Client: The target is a MaoC-like domain-containing protein: MTITYDSVSVGDALPPHTSAPISRHTLALYCGASGDHNPIHVDSDFARSSGMPDVFAHGMLSMAFLAQLLTKWVPQEQIRHWGVRFTSITPVQVKVQCTGKVIEKFEADGERRVRLEITAATDKGQQTLAGDAIVALP

The starting nanobody, numbered sequentially along its chain, is: EVQLVESGGGLVQAGESLRLSCAASGSISDAELVGWYRQPPGKQREGVAAILPYDILYYAESVKGRFAISKANAKNTVYLQMNSLRPEDTAVYYCKVLRNYRLYWGQGTQVTVSS

Consultant: Every structure and binding outcome here comes from computation rather than measurement.

Client: Can I order p.Lys96Ser without worrying about losing binding?

Consultant: Yes, predicted binding holds about steady. Lys96, in the binder's CDR3, rests against target Ser50 and hydrogen-bonds to its backbone. The short serine keeps no lasting contact, while binder Tyr58 picks up target Ile89. The lysine seems dispensable, but with nothing to gain, the starting design remains the current lead.

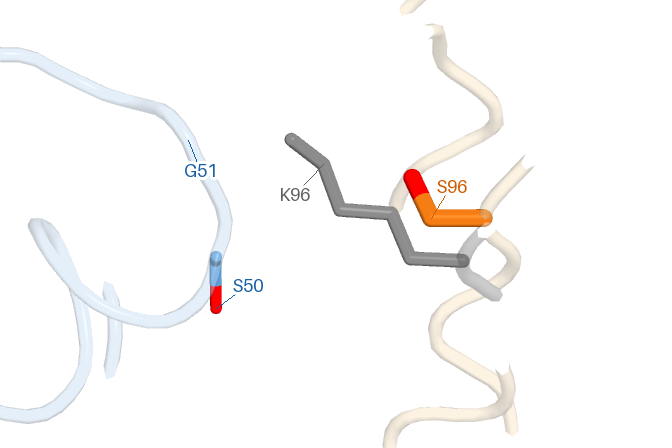
p.Lys96Ser beside target Ser50 and Gly51, with the old side chain gray, the new one orange and target residues blue. The close-ups each come from a single predicted structure, whose polar contacts are dashed; the description keeps to bonds found in a majority of the models.

Client: Should I prioritize p.Tyr54Phe with p.Ile56Arg and p.Leu103His?

Consultant: No, predicted binding falls sharply. In the current lead, CDR2's Tyr54 touches target Gly59 and Phe86, its neighbor Ile56 lies against target Phe86, Ser88 and Ile89, and CDR3's Leu103 meets target Ser50. The variant has no reliable pose. A charged arginine may suit that largely nonpolar patch poorly, but the three substitutions can't be separated.

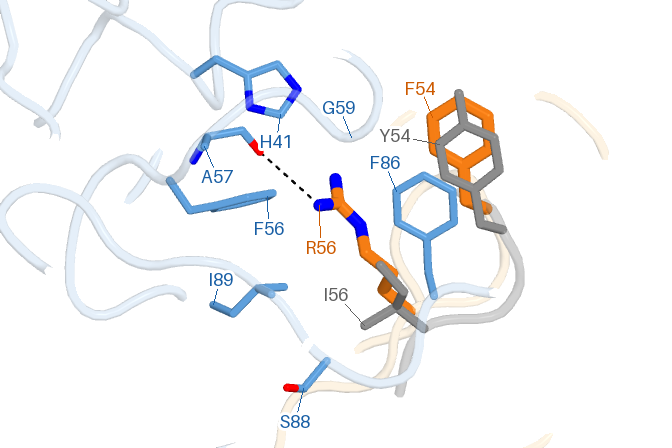
p.Ile56Arg and p.Tyr54Phe near target Gly59, Phe86, Ser88 and Ile89.

Client: Weaker or stronger: the binder with p.Leu98Thr?

Consultant: Much weaker, by prediction. Leu98 in CDR3 leans on Phe46, in a target helix. Threonine is shorter and more polar, so it plausibly gives up that hydrophobic contact, though the variant can't be placed with confidence.

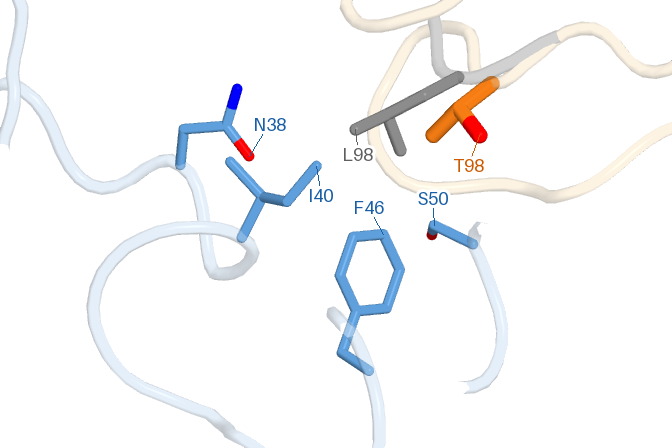
p.Leu98Thr near target Ile40 and Phe46.

Client: Does combining p.Tyr54Arg, p.Ile56Leu and p.Tyr58Phe improve complementarity with the target?

Consultant: No, modelled binding worsens greatly, and no dependable pose emerges. These CDR2 positions normally cover target Phe86 and nearby residues and, through Tyr58, the target's loop residues Met52 and Pro53. The design adds a charge, moves a side-chain branch and removes a hydroxyl all at once, so the cause is unresolved.

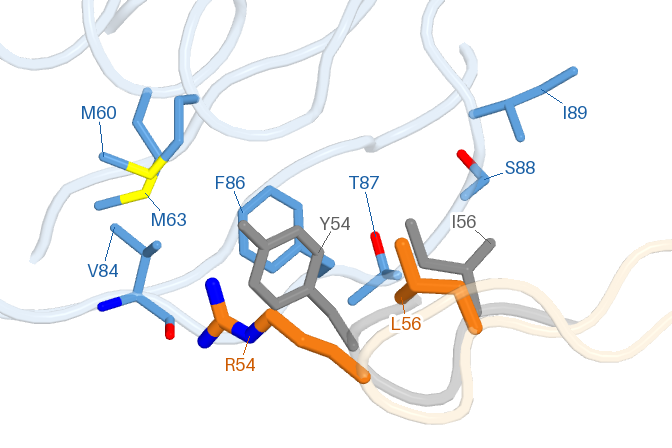
p.Tyr54Arg and p.Ile56Leu laid onto the earlier design's pose, near target Phe86, Ser88 and Ile89.

Client: Evaluate the effect of p.Leu33Ile on affinity.

Consultant: Predicted affinity decreases. Leu33 in CDR1 nestles against target Met52. Isoleucine is equally greasy but branches closer to the backbone, so shape may matter here. With the variant's placement uncertain, that is only an inference.

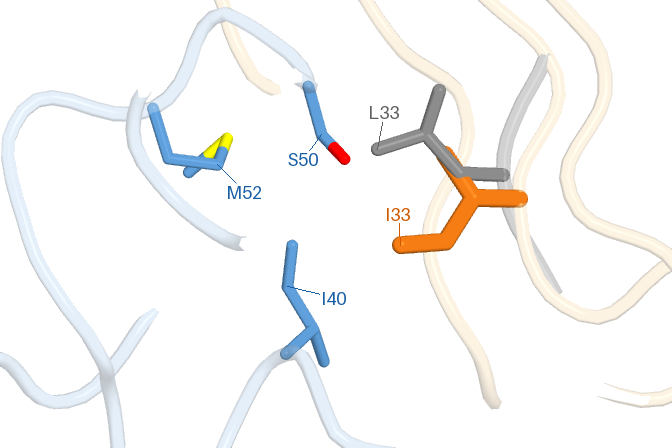
p.Leu33Ile near target Ile40, Ser50 and Met52.

Client: I was wondering whether p.Leu98Val makes this a weaker binder.

Consultant: Yes, it is predicted to be far weaker, with no trustworthy pose. Valine is nonpolar yet fares as poorly as threonine, so polarity alone can't explain the loss. Both are short and branch early, which suggests that reaching target Phe46 takes leucine's length and shape.

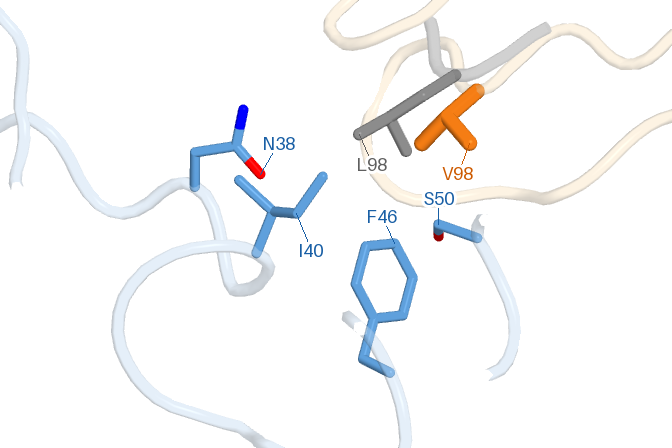
p.Leu98Val near target Ile40 and Phe46.

Client: Can I order p.Tyr58Ser without risking binding?

Consultant: No, a steep drop is expected. The binder's Tyr58 spreads its ring over target Met52 and Pro53, both good partners for an aromatic face. Serine keeps a hydroxyl but probably offers too little surface. Where this variant would sit is unclear.

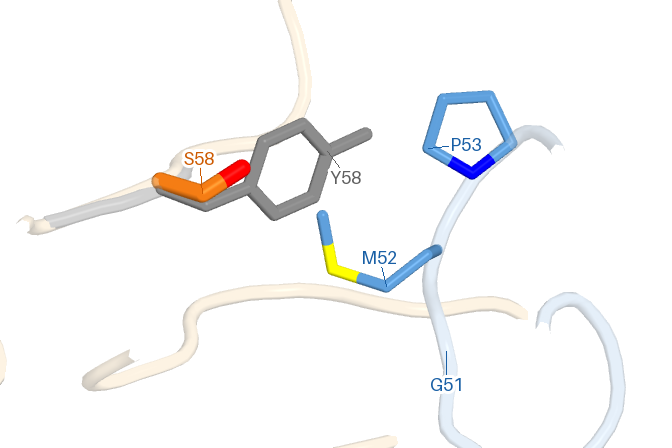
p.Tyr58Ser laid onto the earlier design's pose, near target Met52 and Pro53.

Client: Should I prioritize p.Glu32Phe when choosing which binders to make?

Consultant: Yes, predicted binding rises. Glu32 in CDR1 only grazes target Asn38, whereas phenylalanine settles against target Ile40 and Phe56. An underused charge apparently gives way to useful hydrophobic packing. Elsewhere, binder Leu98 gains target Ile40 and binder Leu103 gains target Ser49, while binder Leu52 loses target Phe56. This becomes the current lead.

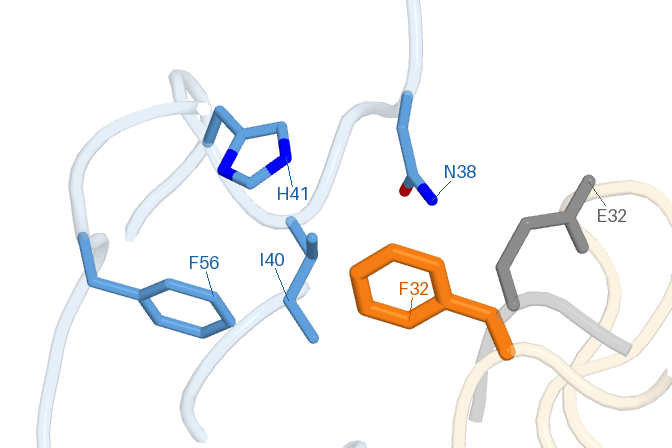
p.Glu32Phe among target Asn38, Ile40, His41 and Phe56.

Client: Weaker or stronger with p.Leu103Asp?

Consultant: Far weaker in the predictions, with no convincing pose. In the current lead, binder Leu103 covers Phe46, Ser49 and Ser50 on a target helix. Aspartate is shorter and charged, and shedding its water to lie against a phenyl ring is likely costly.

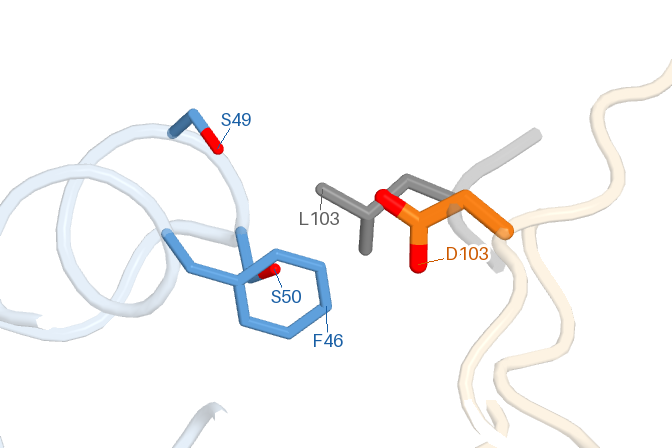
p.Leu103Asp near target Phe46, Ser49 and Ser50.

Client: Does p.Leu52Tyr improve complementarity at the interface?

Consultant: No, computed binding is much worse. The binder's Leu52, in CDR2, now sits against the target's Met52. A tyrosine ring may be too bulky for that space, though without a credible pose I can't point to a clash.

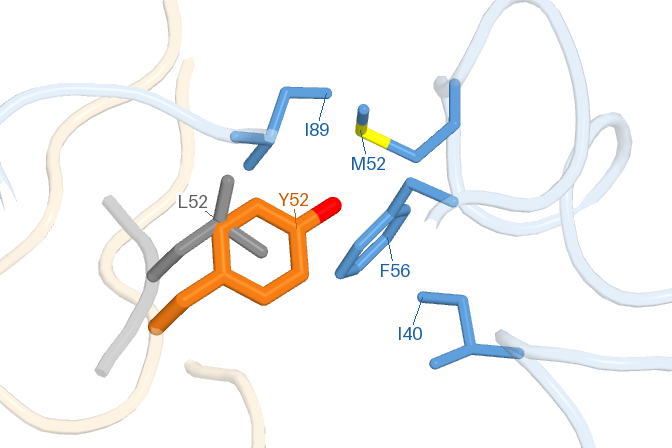
p.Leu52Tyr near target Met52, Phe56 and Ile89.

Client: Evaluate the effect of p.Lys96Asn on affinity.

Consultant: Predicted affinity increases. In the current lead, binder Lys96 touches target Ser49 and Ser50 and hydrogen-bonds to the Ser49 backbone. Asparagine keeps just a hydrogen bond, to the Ser50 backbone. A compact, neutral amide may make that bond more cheaply than a flexible, charged lysine, while the earlier serine was perhaps too short. The current lead now carries Phe32 and Asn96.

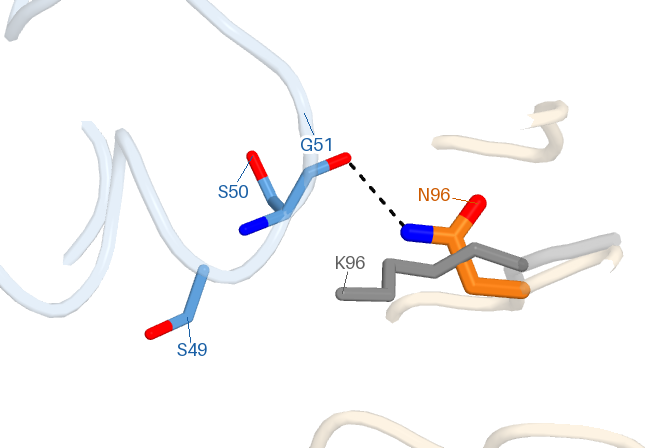
p.Lys96Asn beside target Ser49, Ser50 and Gly51.

Client: Might you tell me whether p.Tyr58Leu weakens the binder?

Consultant: Yes, markedly, according to the prediction. Leucine still touches target Met52 and reaches target Ile89, but loses the tyrosine's contact with target Pro53. Taken with the serine result, this suggests that binder position 58 needs a broad ring spanning Met52 and Pro53, and that hydrophobicity alone falls short.

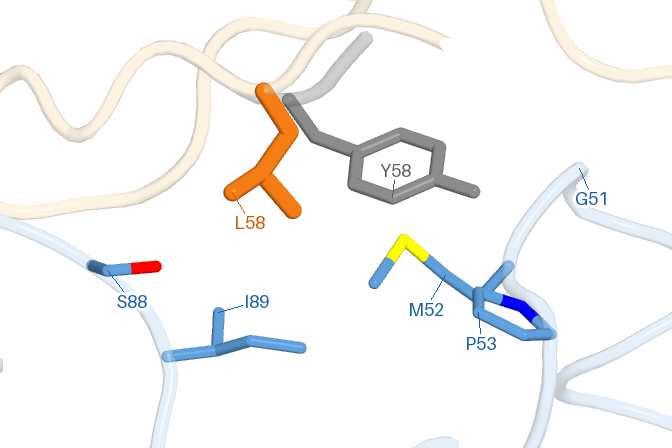
p.Tyr58Leu near target Met52, Pro53 and Ile89.

Client: Is p.Leu52Val safe to order without losing binding?

Consultant: No, predicted binding drops. Binder Leu52 is in firm contact with target Met52, whereas the shorter valine merely brushes target Met52 and Ile89. Since tyrosine also loses ground, a medium-sized side chain seems to fit best.

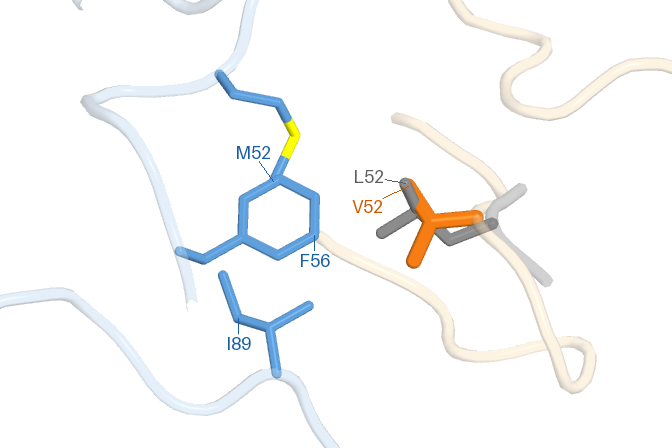
p.Leu52Val near target Met52, Phe56 and Ile89.

Client: Should I prioritize the design with p.Phe32Tyr, p.Leu33Ile and p.Ile56Val?

Consultant: No, predicted binding falls a long way. Binder Tyr32 hydrogen-bonds to target Asp36 and His41 and touches Asn38 and Ile40, but loses Phe56. Binder Ile33 trades target Met52 for Ile40, while binder Val56 retains target Phe86 and Ser88. Binder Tyr37 also gains target Ser50 and a hydrogen bond to the target's Arg48 backbone, and binder Leu52 gains target Ile89.

The new bonds evidently don't rescue the design, perhaps because hydrophobic contacts are surrendered. p.Leu33Ile is unfavorable alone, but its share of this loss is unknown.

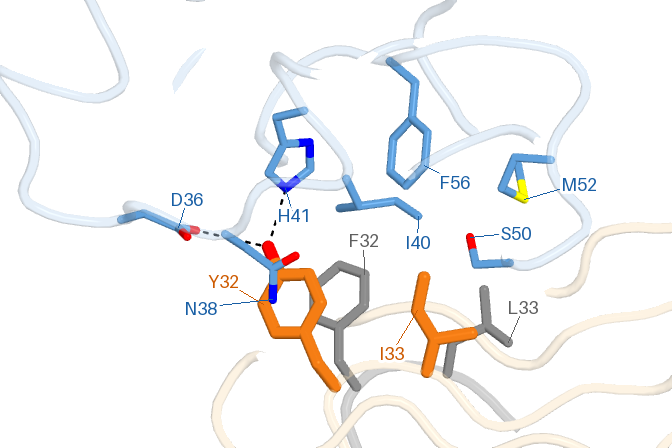
p.Phe32Tyr and p.Leu33Ile near target Asp36, Ile40, His41, Met52 and Phe56.

Client: Weaker or stronger: the binder with p.Leu33Gly?

Consultant: Much weaker, as modelled, and its position on the target is uncertain. Glycine removes the side chain that meets target Met52 and may loosen CDR1 too. With isoleucine also unfavorable, both leucine's bulk and its shape appear to count.

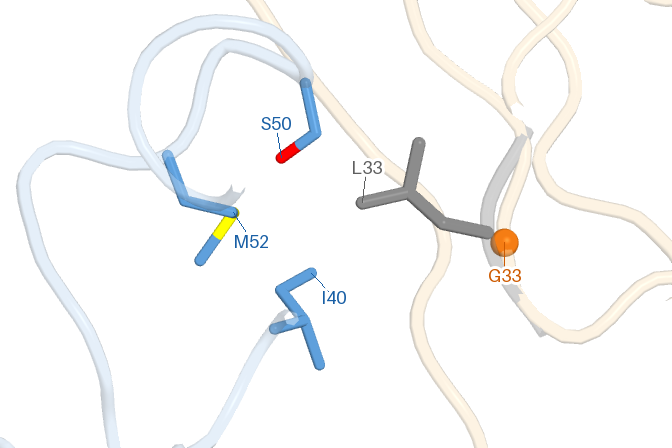
p.Leu33Gly laid onto the earlier design's pose, near target Ile40, Ser50 and Met52.

Client: Do p.Phe32Leu, p.Ala50Met and p.Tyr101Asn together improve complementarity?

Consultant: No, predicted binding deteriorates badly, leaving no reliable pose. One ring lost is Phe32, the partner of target Ile40 and Phe56. The other is CDR3's Tyr101, which lies along target His37, Asn38 and Pro39 and hydrogen-bonds to the His37 backbone. CDR2's Ala50, scarcely in contact with target Met52, also grows considerably. Lost packing or crowding could be responsible, and no single substitution can be blamed.

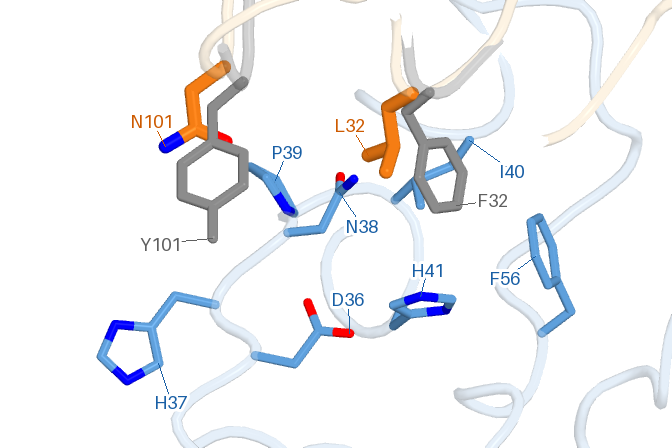
p.Tyr101Asn and p.Phe32Leu laid onto the earlier design's pose, near target His37, Pro39, Ile40 and Phe56.

Client: Evaluate the effect of p.Phe32Asp on affinity.

Consultant: Computed affinity decreases. Aspartate forms a hydrogen bond to target Asn38 but abandons the phenylalanine's contacts with target Ile40 and Phe56. As with the original glutamate, an acid at this CDR1 position seems to offer less than a ring covering the nonpolar patch.

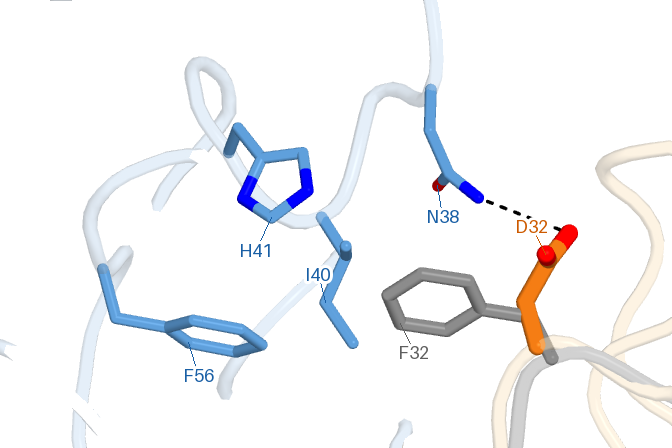
p.Phe32Asp among target Asn38, Ile40 and Phe56.

Client: I was wondering whether p.Tyr54His with p.Ile56Val and p.Tyr58Trp makes a weaker binder.

Consultant: Not weaker; it is predicted to be stronger. Binder His54 keeps the contact with Phe86 on a target strand. Val56 holds target Phe86 and Ser88 and adds Thr87. Trp58 covers target Met52 and Pro53 as tyrosine did, while binder Leu52 loses target Met52. Tryptophan's wider face would fit the apparent preference for a ring, but the contacts change little and the gain belongs to the trio. It becomes the current lead.

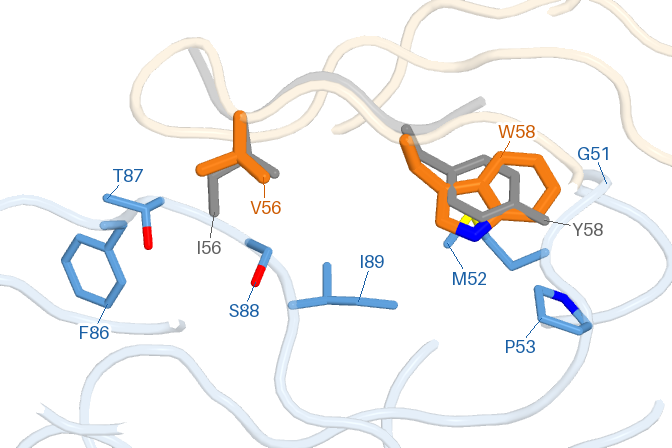
p.Ile56Val and p.Tyr58Trp near target Met52, Pro53, Phe86, Thr87 and Ser88.

Client: Which design is best overall?

Consultant: That one, carrying p.Glu32Phe, p.Tyr54His, p.Ile56Val, p.Tyr58Trp and p.Lys96Asn. It is predicted to bind far better than the starting nanobody, with a confidently modelled interface.

Its sequence is: EVQLVESGGGLVQAGESLRLSCAASGSISDAFLVGWYRQPPGKQREGVAAILPHDVLWYAESVKGRFAISKANAKNTVYLQMNSLRPEDTAVYYCNVLRNYRLYWGQGTQVTVSS

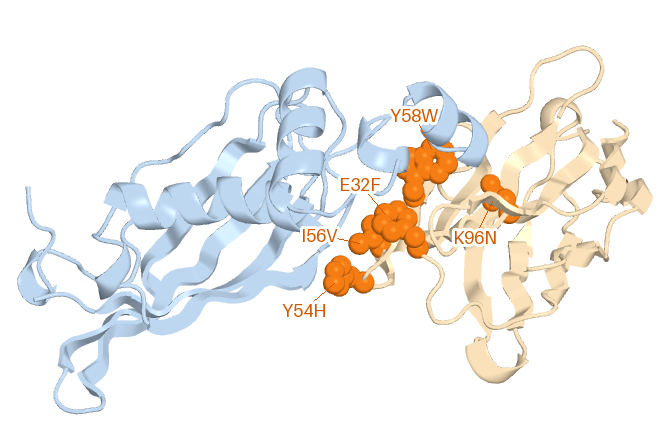
The whole final complex, with the target pale blue, the binder pale orange and side chains that differ from the start as orange spheres.

Client: What does this target want from a binder?

Consultant: The predictions favor well-fitted hydrophobic packing with a few hydrogen bonds to the target's backbone. In CDR1, they favor phenylalanine at 32 against target Ile40 and Phe56, and leucine at 33 against target Met52. In CDR2, they favor a large aromatic at 58 over target Met52 and Pro53, with His54 and Val56 by target Phe86, a pairing supported only alongside Trp58.

In CDR3, they favor a neutral amide at 96 bonding to the target's Ser50 backbone, and leucines at 98 and 103 around target Phe46. Binder Tyr101 along the target's His37 to Pro39 stretch and framework Trp105 on target Ser49 complete the interface, though neither is varied alone.

They disfavor acids at binder positions 32 and 103, short branched residues at 98, isoleucine or glycine at 33, tyrosine or valine at 52, and losing the ring at 58. Here, extra hydrogen bonds appear to be a poor exchange for lost hydrophobic contact.